Q: A glutamate sits near the end of a helix in this site, with a hydrophobic patch on one side and a loop on the other. The target is the core-binding domain of the tyrosine recombinase XerC from Chlamydia pneumoniae, and the binder is a nanobody.

Target: MIASIYSFLDYLKMVKSASPHTLRNYCLDLNGLKIFLEERGNLAPSSPLQLATEKRKVSELPFSLFTKEHVRMYIAKLIENGKAKRTIKRCLSSIKSFAHYCV

Starting nanobody: QGQLVESGGGLVQPGGSLRLSCADAGSSDYVLFTAWYRQAPGKERELVARINSYGITNYADFVKGRFTISRDNAKSTLYLQMNSLKPEDTAMYYCARADFVGFGARYYWGQGTRVTVSA

Modelled complex:
Amino acid sequence: MIASIYSFLDYLKMVKSASPHTLRNYCLDLNGLKIFLEERGNLAPSSPLQLATEKRKVSELPFSLFTKEHVRMYIAKLIENGKAKRTIKRCLSSIKSFAHYCV
Amino acid sequence: QGQLVESGGGLVQPGGSLRLSCADAGSSDYVLFTAWYRQAPGKERELVARINSYGITNYADFVKGRFTISRDNAKSTLYLQMNSLKPEDTAMYYCARADFVGFGARYYWGQGTRVTVSA
């Protein structure tokens, strides 16, 4: 899954000409999902997502953890922890765009 | 709010037992996991045991069933029950907590408690 996130971020940069601000927001939003899925799957914590290619580390995160149910649980956790509605909408949009890219 | 205080270390004979405690005076809205690490002189700090927010545990291979991690949520206290202690278990033992903050993980460490296993 991590390699696919980096492929998606590079696609946004090189093919869609996404701004640095847009890329940073996608990276942040997908990093939050990554952390949630790692905890849910009882995986060892891995390095944060990085936009800088030389800083990137790819760890194993099974796509089997990337489910609609787990995304709903993550969004529910963000709501429970008081994240603003606008922030939650942005996170969900980032996740949906990544999921569409993986199809 | 990230203050972790370890206790329960000391000198013990081989085959003995100790119970380490970690008081977590801080609070967090979103805890990912809590863990015990150790560092012997001249060695790297290594994971001993981890317990996540779902109560699922992981142990280092060297533990071999001798240690048990547990958490009392009502007391905000993490425990490590150490049985069948060996001289190679001699180390400084650290409590750690990972919190979810700003779409990232933030780590907090205690100052450690010393465990010495010798005849």

How do they meet?

A: That glutamate is the target's E39, contacted by the binder's L32, N52, S53 and Y54. The binder's F100 and F103 cover the patch around target L78. Numbering is sequential along each chain and follows no antibody scheme. All structures and outcomes here are computed, and none is confirmed by experiment.

Q: What does F to Y at position 100, in CDR3, do?

A: The modelled interface deteriorates sharply. Phenylalanine rests against target G32, I35, Y74 and L78, whereas the tyrosine variant cannot be placed reliably. Burying a hydroxyl in such nonpolar surroundings is probably costly.

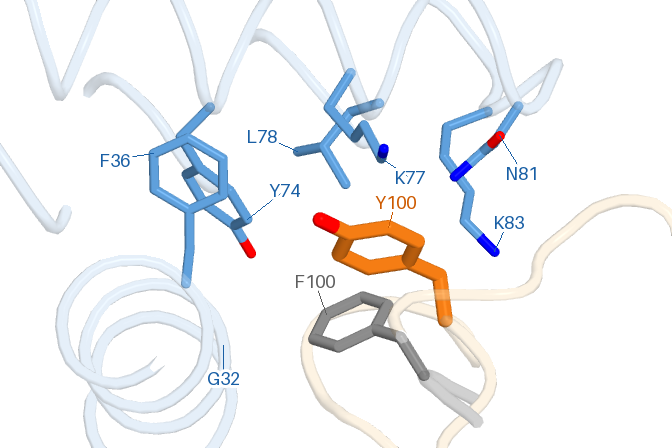
F to Y at position 100, with the old side chain gray, the new one orange and target residues, including G32, Y74 and L78, blue. Throughout, dashed lines are the polar contacts of just the one model drawn; the text counts only contacts that most of the models share.

Q: And F to Y at position 103, in the same loop?

A: Predicted affinity is much lower. F103 contacts target L28, G32, L78, T87 and C91, and its backbone hydrogen-bonds to target N31. Tyrosine yields no dependable arrangement, suggesting little room for a polar tip.

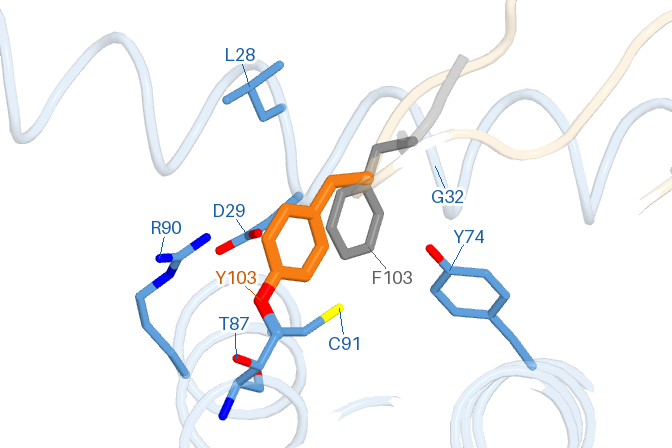
F to Y at position 103, near target L28, G32, T87 and C91.

Q: What about R to N at position 50, in CDR2?

A: The modelled interaction gets far weaker. Arginine only grazes target L43, A44 and P45, yet with asparagine the binder's placement becomes uncertain. Those light contacts do not explain so large a loss.

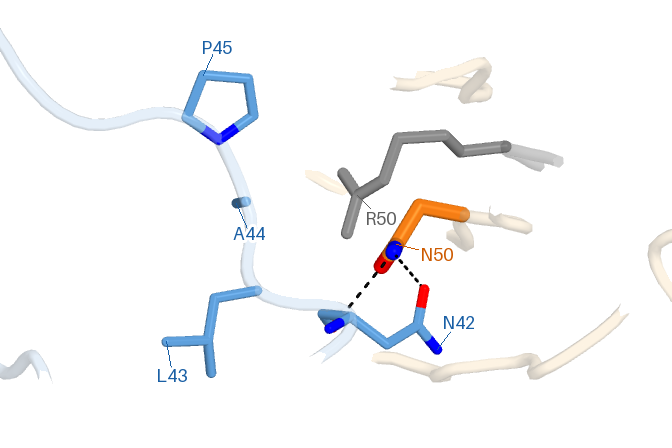
R to N at position 50, beside target L43, A44 and P45.

Q: How does A to R at position 98, in CDR3, fare?

A: The modelled interface improves, making this variant the incumbent, the best design so far. Alanine has no consistent contact, while arginine reaches target P45. The added reach seems to outweigh the loss of binder F103's contact with target C91.

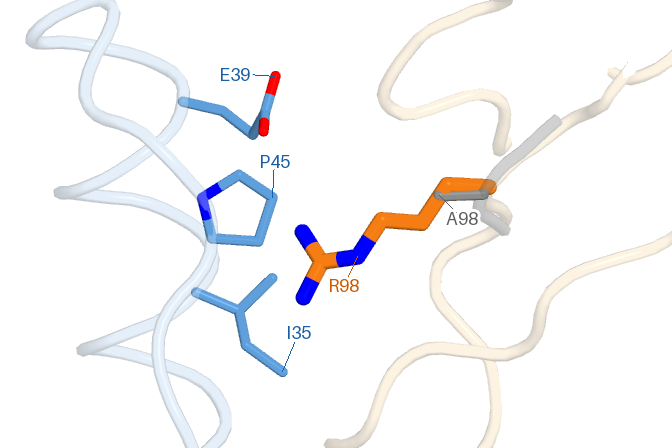
A to R at position 98, with target I35, E39 and P45.

Q: With R98 in place, what follows from I to G at position 56, in CDR2?

A: Predicted affinity is higher, and the substitution is kept. Isoleucine lies against target N42, which glycine hardly reaches. However, binder R50 now meets target A44, and binder N52 hydrogen-bonds to target N42 and the E39 backbone, although binder F100 loses target Y74. Removing the side chain may let CDR2 settle closer.

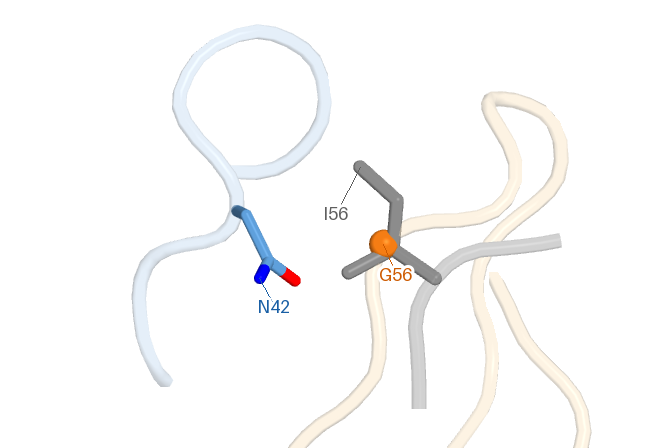
I to G at position 56, beside target N42.

Q: What of G to D at position 104, in CDR3?

A: The modelled interaction gets stronger, so D104 joins the incumbent. Both residues brush target N31 and I35, and aspartate also skims target P48. A hydrogen bond from binder G102's backbone to target K83 disappears. These contacts leave the gain unexplained.

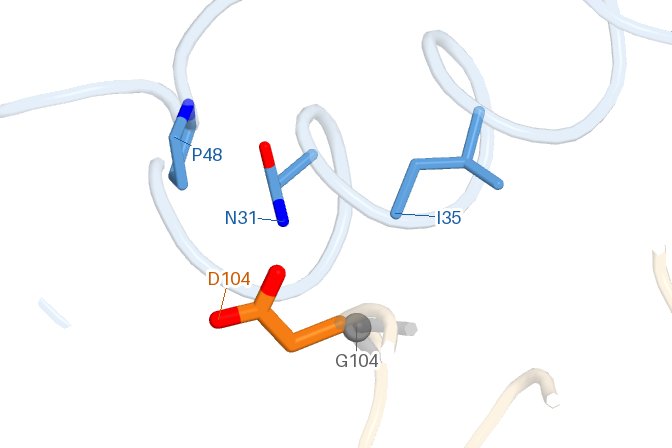
G to D at position 104, with target N31, I35 and P48.

Q: Back in CDR2, what does G to E at position 56 do?

A: Predicted affinity is far lower than the incumbent's. Glutamate loses glycine's faint contact with target N42 and finds no stable replacement. Binder R50 also leaves target A44, and binder F100 leaves target L78, so the larger, charged residue may displace the whole binder.

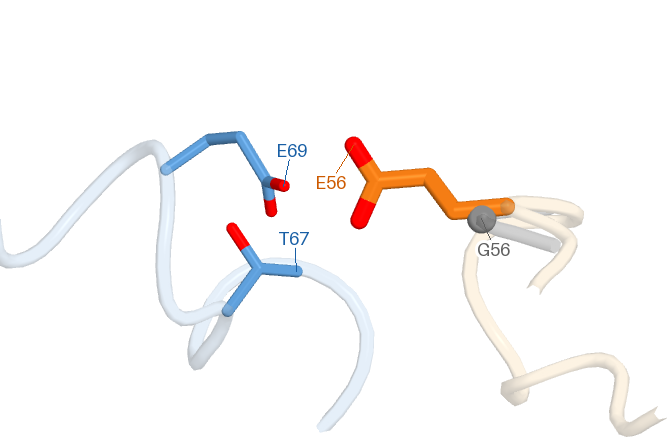
G to E at position 56, with the old binder laid onto the new pose and target T67 and E69 drawn.

Q: And F to N at position 33, in CDR1?

A: This trial makes the modelled interaction much weaker. Phenylalanine sits against target P45, and the asparagine variant has no trustworthy placement. Aromatic rings pair well with proline, and a small amide probably cannot supply that surface.

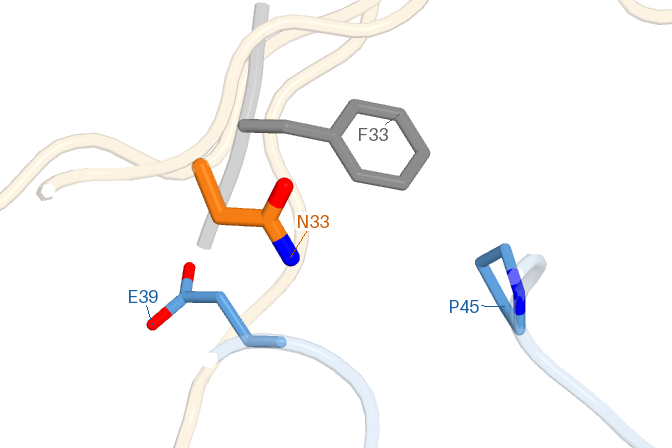
F to N at position 33, near target E39 and P45.

Q: What happens with D to L at position 104?

A: The modelled interface deteriorates, and aspartate stays. Leucine trades light contacts with target N31, I35 and P48 for packing against target L28. The position may suit a polar residue, though the contacts do not show why.

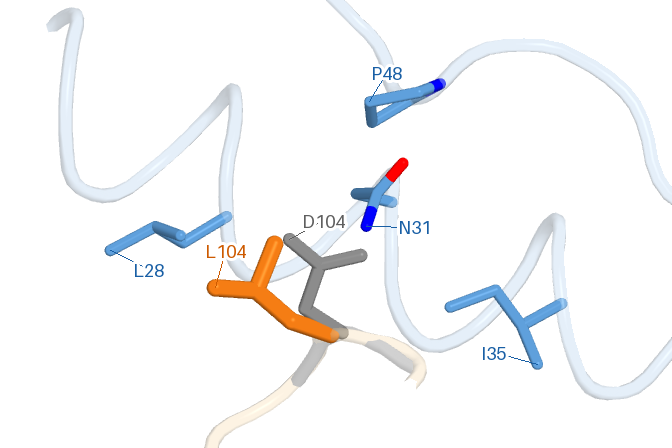
D to L at position 104, with target L28, N31, I35 and P48.

Q: How about G to K at position 102, also in CDR3?

A: Predicted affinity is about the same, so the incumbent stands. Either residue only skims target L28 and K83, suggesting that the lysine points into solvent.

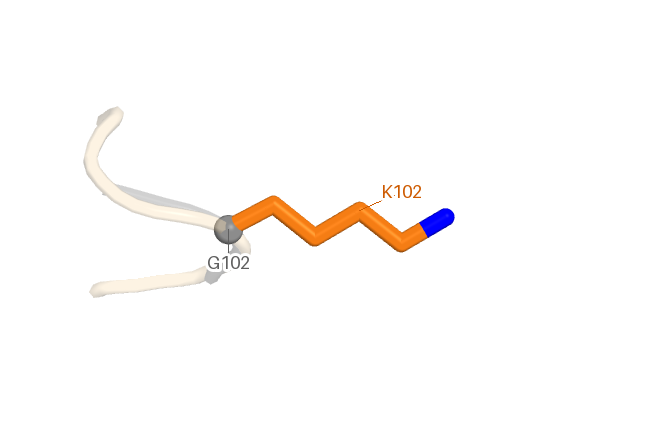
G to K at position 102, with no target residue close enough to draw.

Q: What comes of N to L at position 58, in CDR2?

A: The modelled interaction gets weaker. Asparagine lightly touches target N42, while leucine leans on target A44. Binder R50 gives up A44 and hydrogen-bonds to target N42 and the L43 backbone instead. Leucine may be pushing the arginine out of a more useful position.

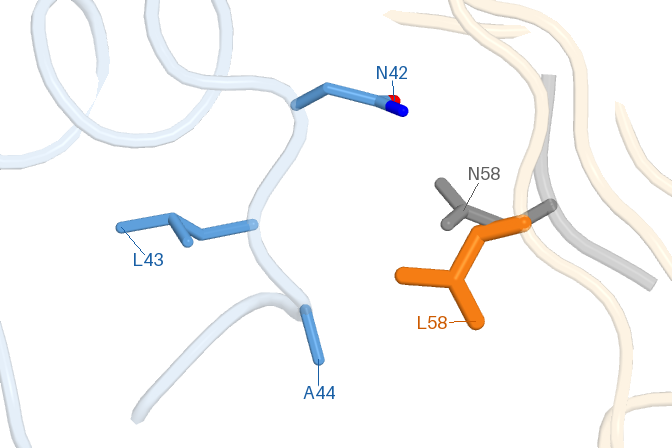
N to L at position 58, beside target N42, L43 and A44.

Q: What does R to F at position 98 do?

A: Predicted affinity is much lower. In the incumbent, R98 both contacts target P45 and forms a salt bridge with target E39. The phenylalanine variant gives no reliable complex, plausibly because a ring cannot replace that charge pairing.

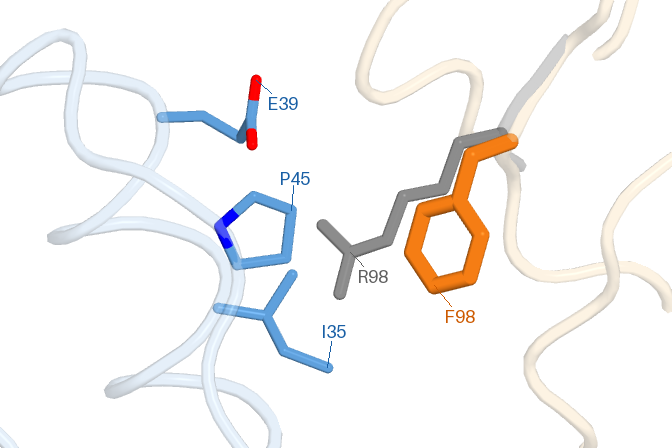
R to F at position 98, laid onto the earlier design's pose near target I35, E39 and P45.

Q: And G to R at position 56?

A: The modelled interface deteriorates severely. Glycine just reaches target N42, while arginine leaves the binder's position unresolved. Since isoleucine, glutamate and arginine all trail glycine, size or backbone flexibility probably matters more than charge.

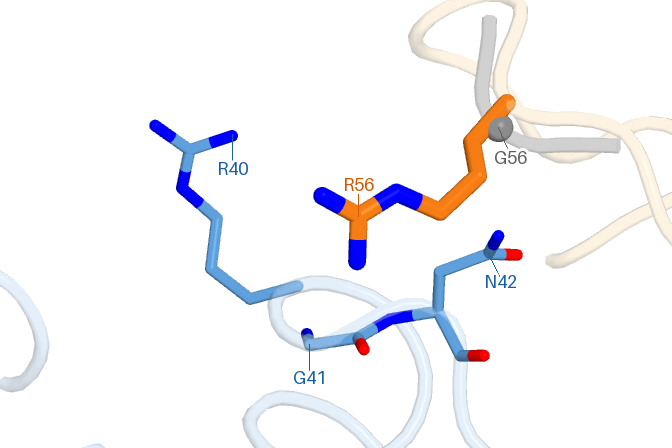
G to R at position 56, laid onto the earlier design's pose near target R40, G41 and N42.

Q: Next door, what about T to I at position 57?

A: The modelled interaction is essentially unchanged, and threonine stays. Both residues hydrogen-bond to target N42 through the backbone, which likely makes the side chain less important.

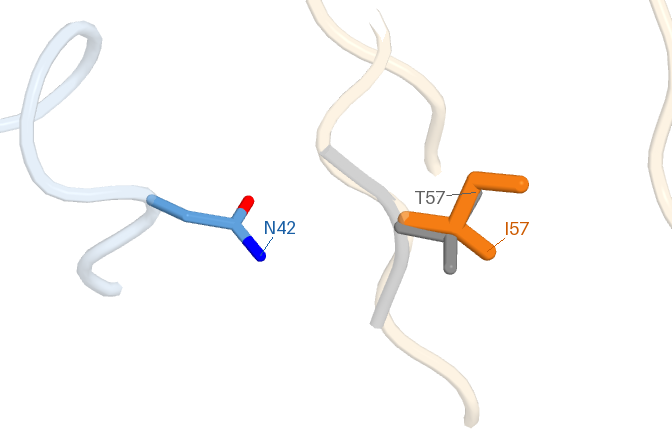
T to I at position 57, beside target N42.

Q: How does F to L at position 103 fare?

A: The modelled interaction gets far weaker. Phenylalanine spans target L28, G32, L78 and T87, but leucine produces no credible docking. Being hydrophobic is apparently insufficient, and the tyrosine trial likewise suggests a close fit around the plain ring.

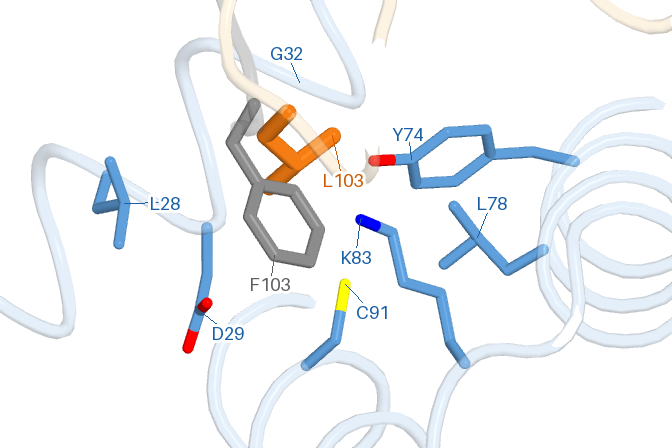
F to L at position 103, laid onto the earlier design's pose near target L28, G32 and L78.

Q: What is the effect of F to D at position 33?

A: Predicted affinity is lower by a wide margin. The ring's contact with target P45 gives way to a negative charge near target E39, and binder R50 loses target A44. Repulsion may contribute, but neutral asparagine also fares badly, pointing to the missing ring as the shared cause.

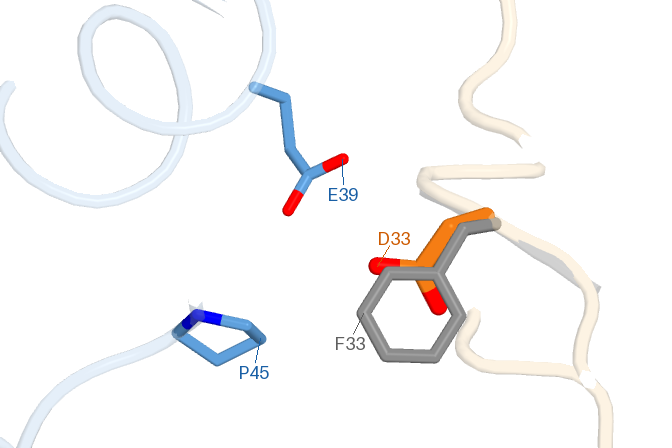
F to D at position 33, near target E39 and P45.

Q: And T to V at position 57?

A: The modelled interface holds about level, leaving the incumbent in place. Valine keeps the backbone hydrogen bond to target N42, so threonine's hydroxyl appears dispensable.

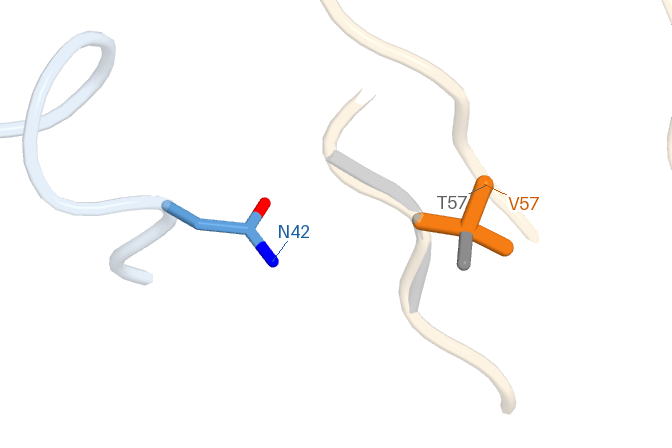
T to V at position 57, beside target N42.

Q: Which design is best overall?

A: It carries A to R at position 98, I to G at position 56 and G to D at position 104. Its predicted affinity is far higher than the starting design's, and its interface is modelled with confidence.

Its sequence: QGQLVESGGGLVQPGGSLRLSCADAGSSDYVLFTAWYRQAPGKERELVARINSYGGTNYADFVKGRFTISRDNAKSTLYLQMNSLKPEDTAMYYCARRDFVGFDARYYWGQGTRVTVSA

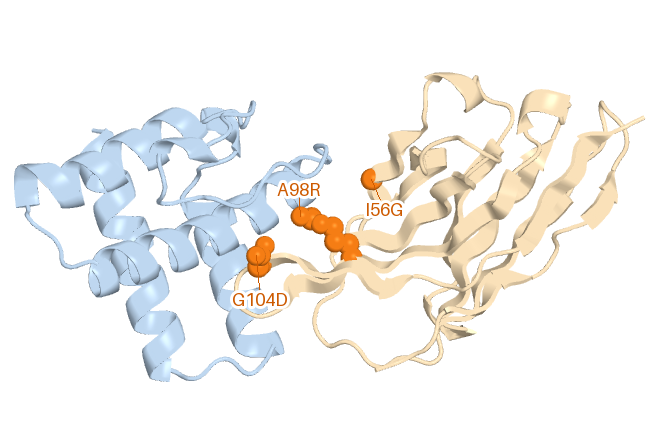
The whole final complex, with the target pale blue, the binder pale orange and the side chains that differ from the start as orange spheres.

Q: So what does this target want from a binder?

A: The predictions favor phenylalanine at binder positions 100 and 103, on the patch around target G32 and L78, and at 33, against target P45. They favor arginine at 98, paired with target E39, and at 50, beside target A44. Glycine at 56 seems to let binder N52 bond to the target loop, and aspartate is the best residue tried at 104. Binder Y30, L32 and Y54 also make contacts but are untested, while positions 57 and 102 tolerate the substitutions tried.

The predictions argue against adding hydroxyls to the CDR3 phenylalanines, removing the rings at 33 or 103, putting bulk at 56, or placing leucine at 58 or 104, even though it makes new contacts there.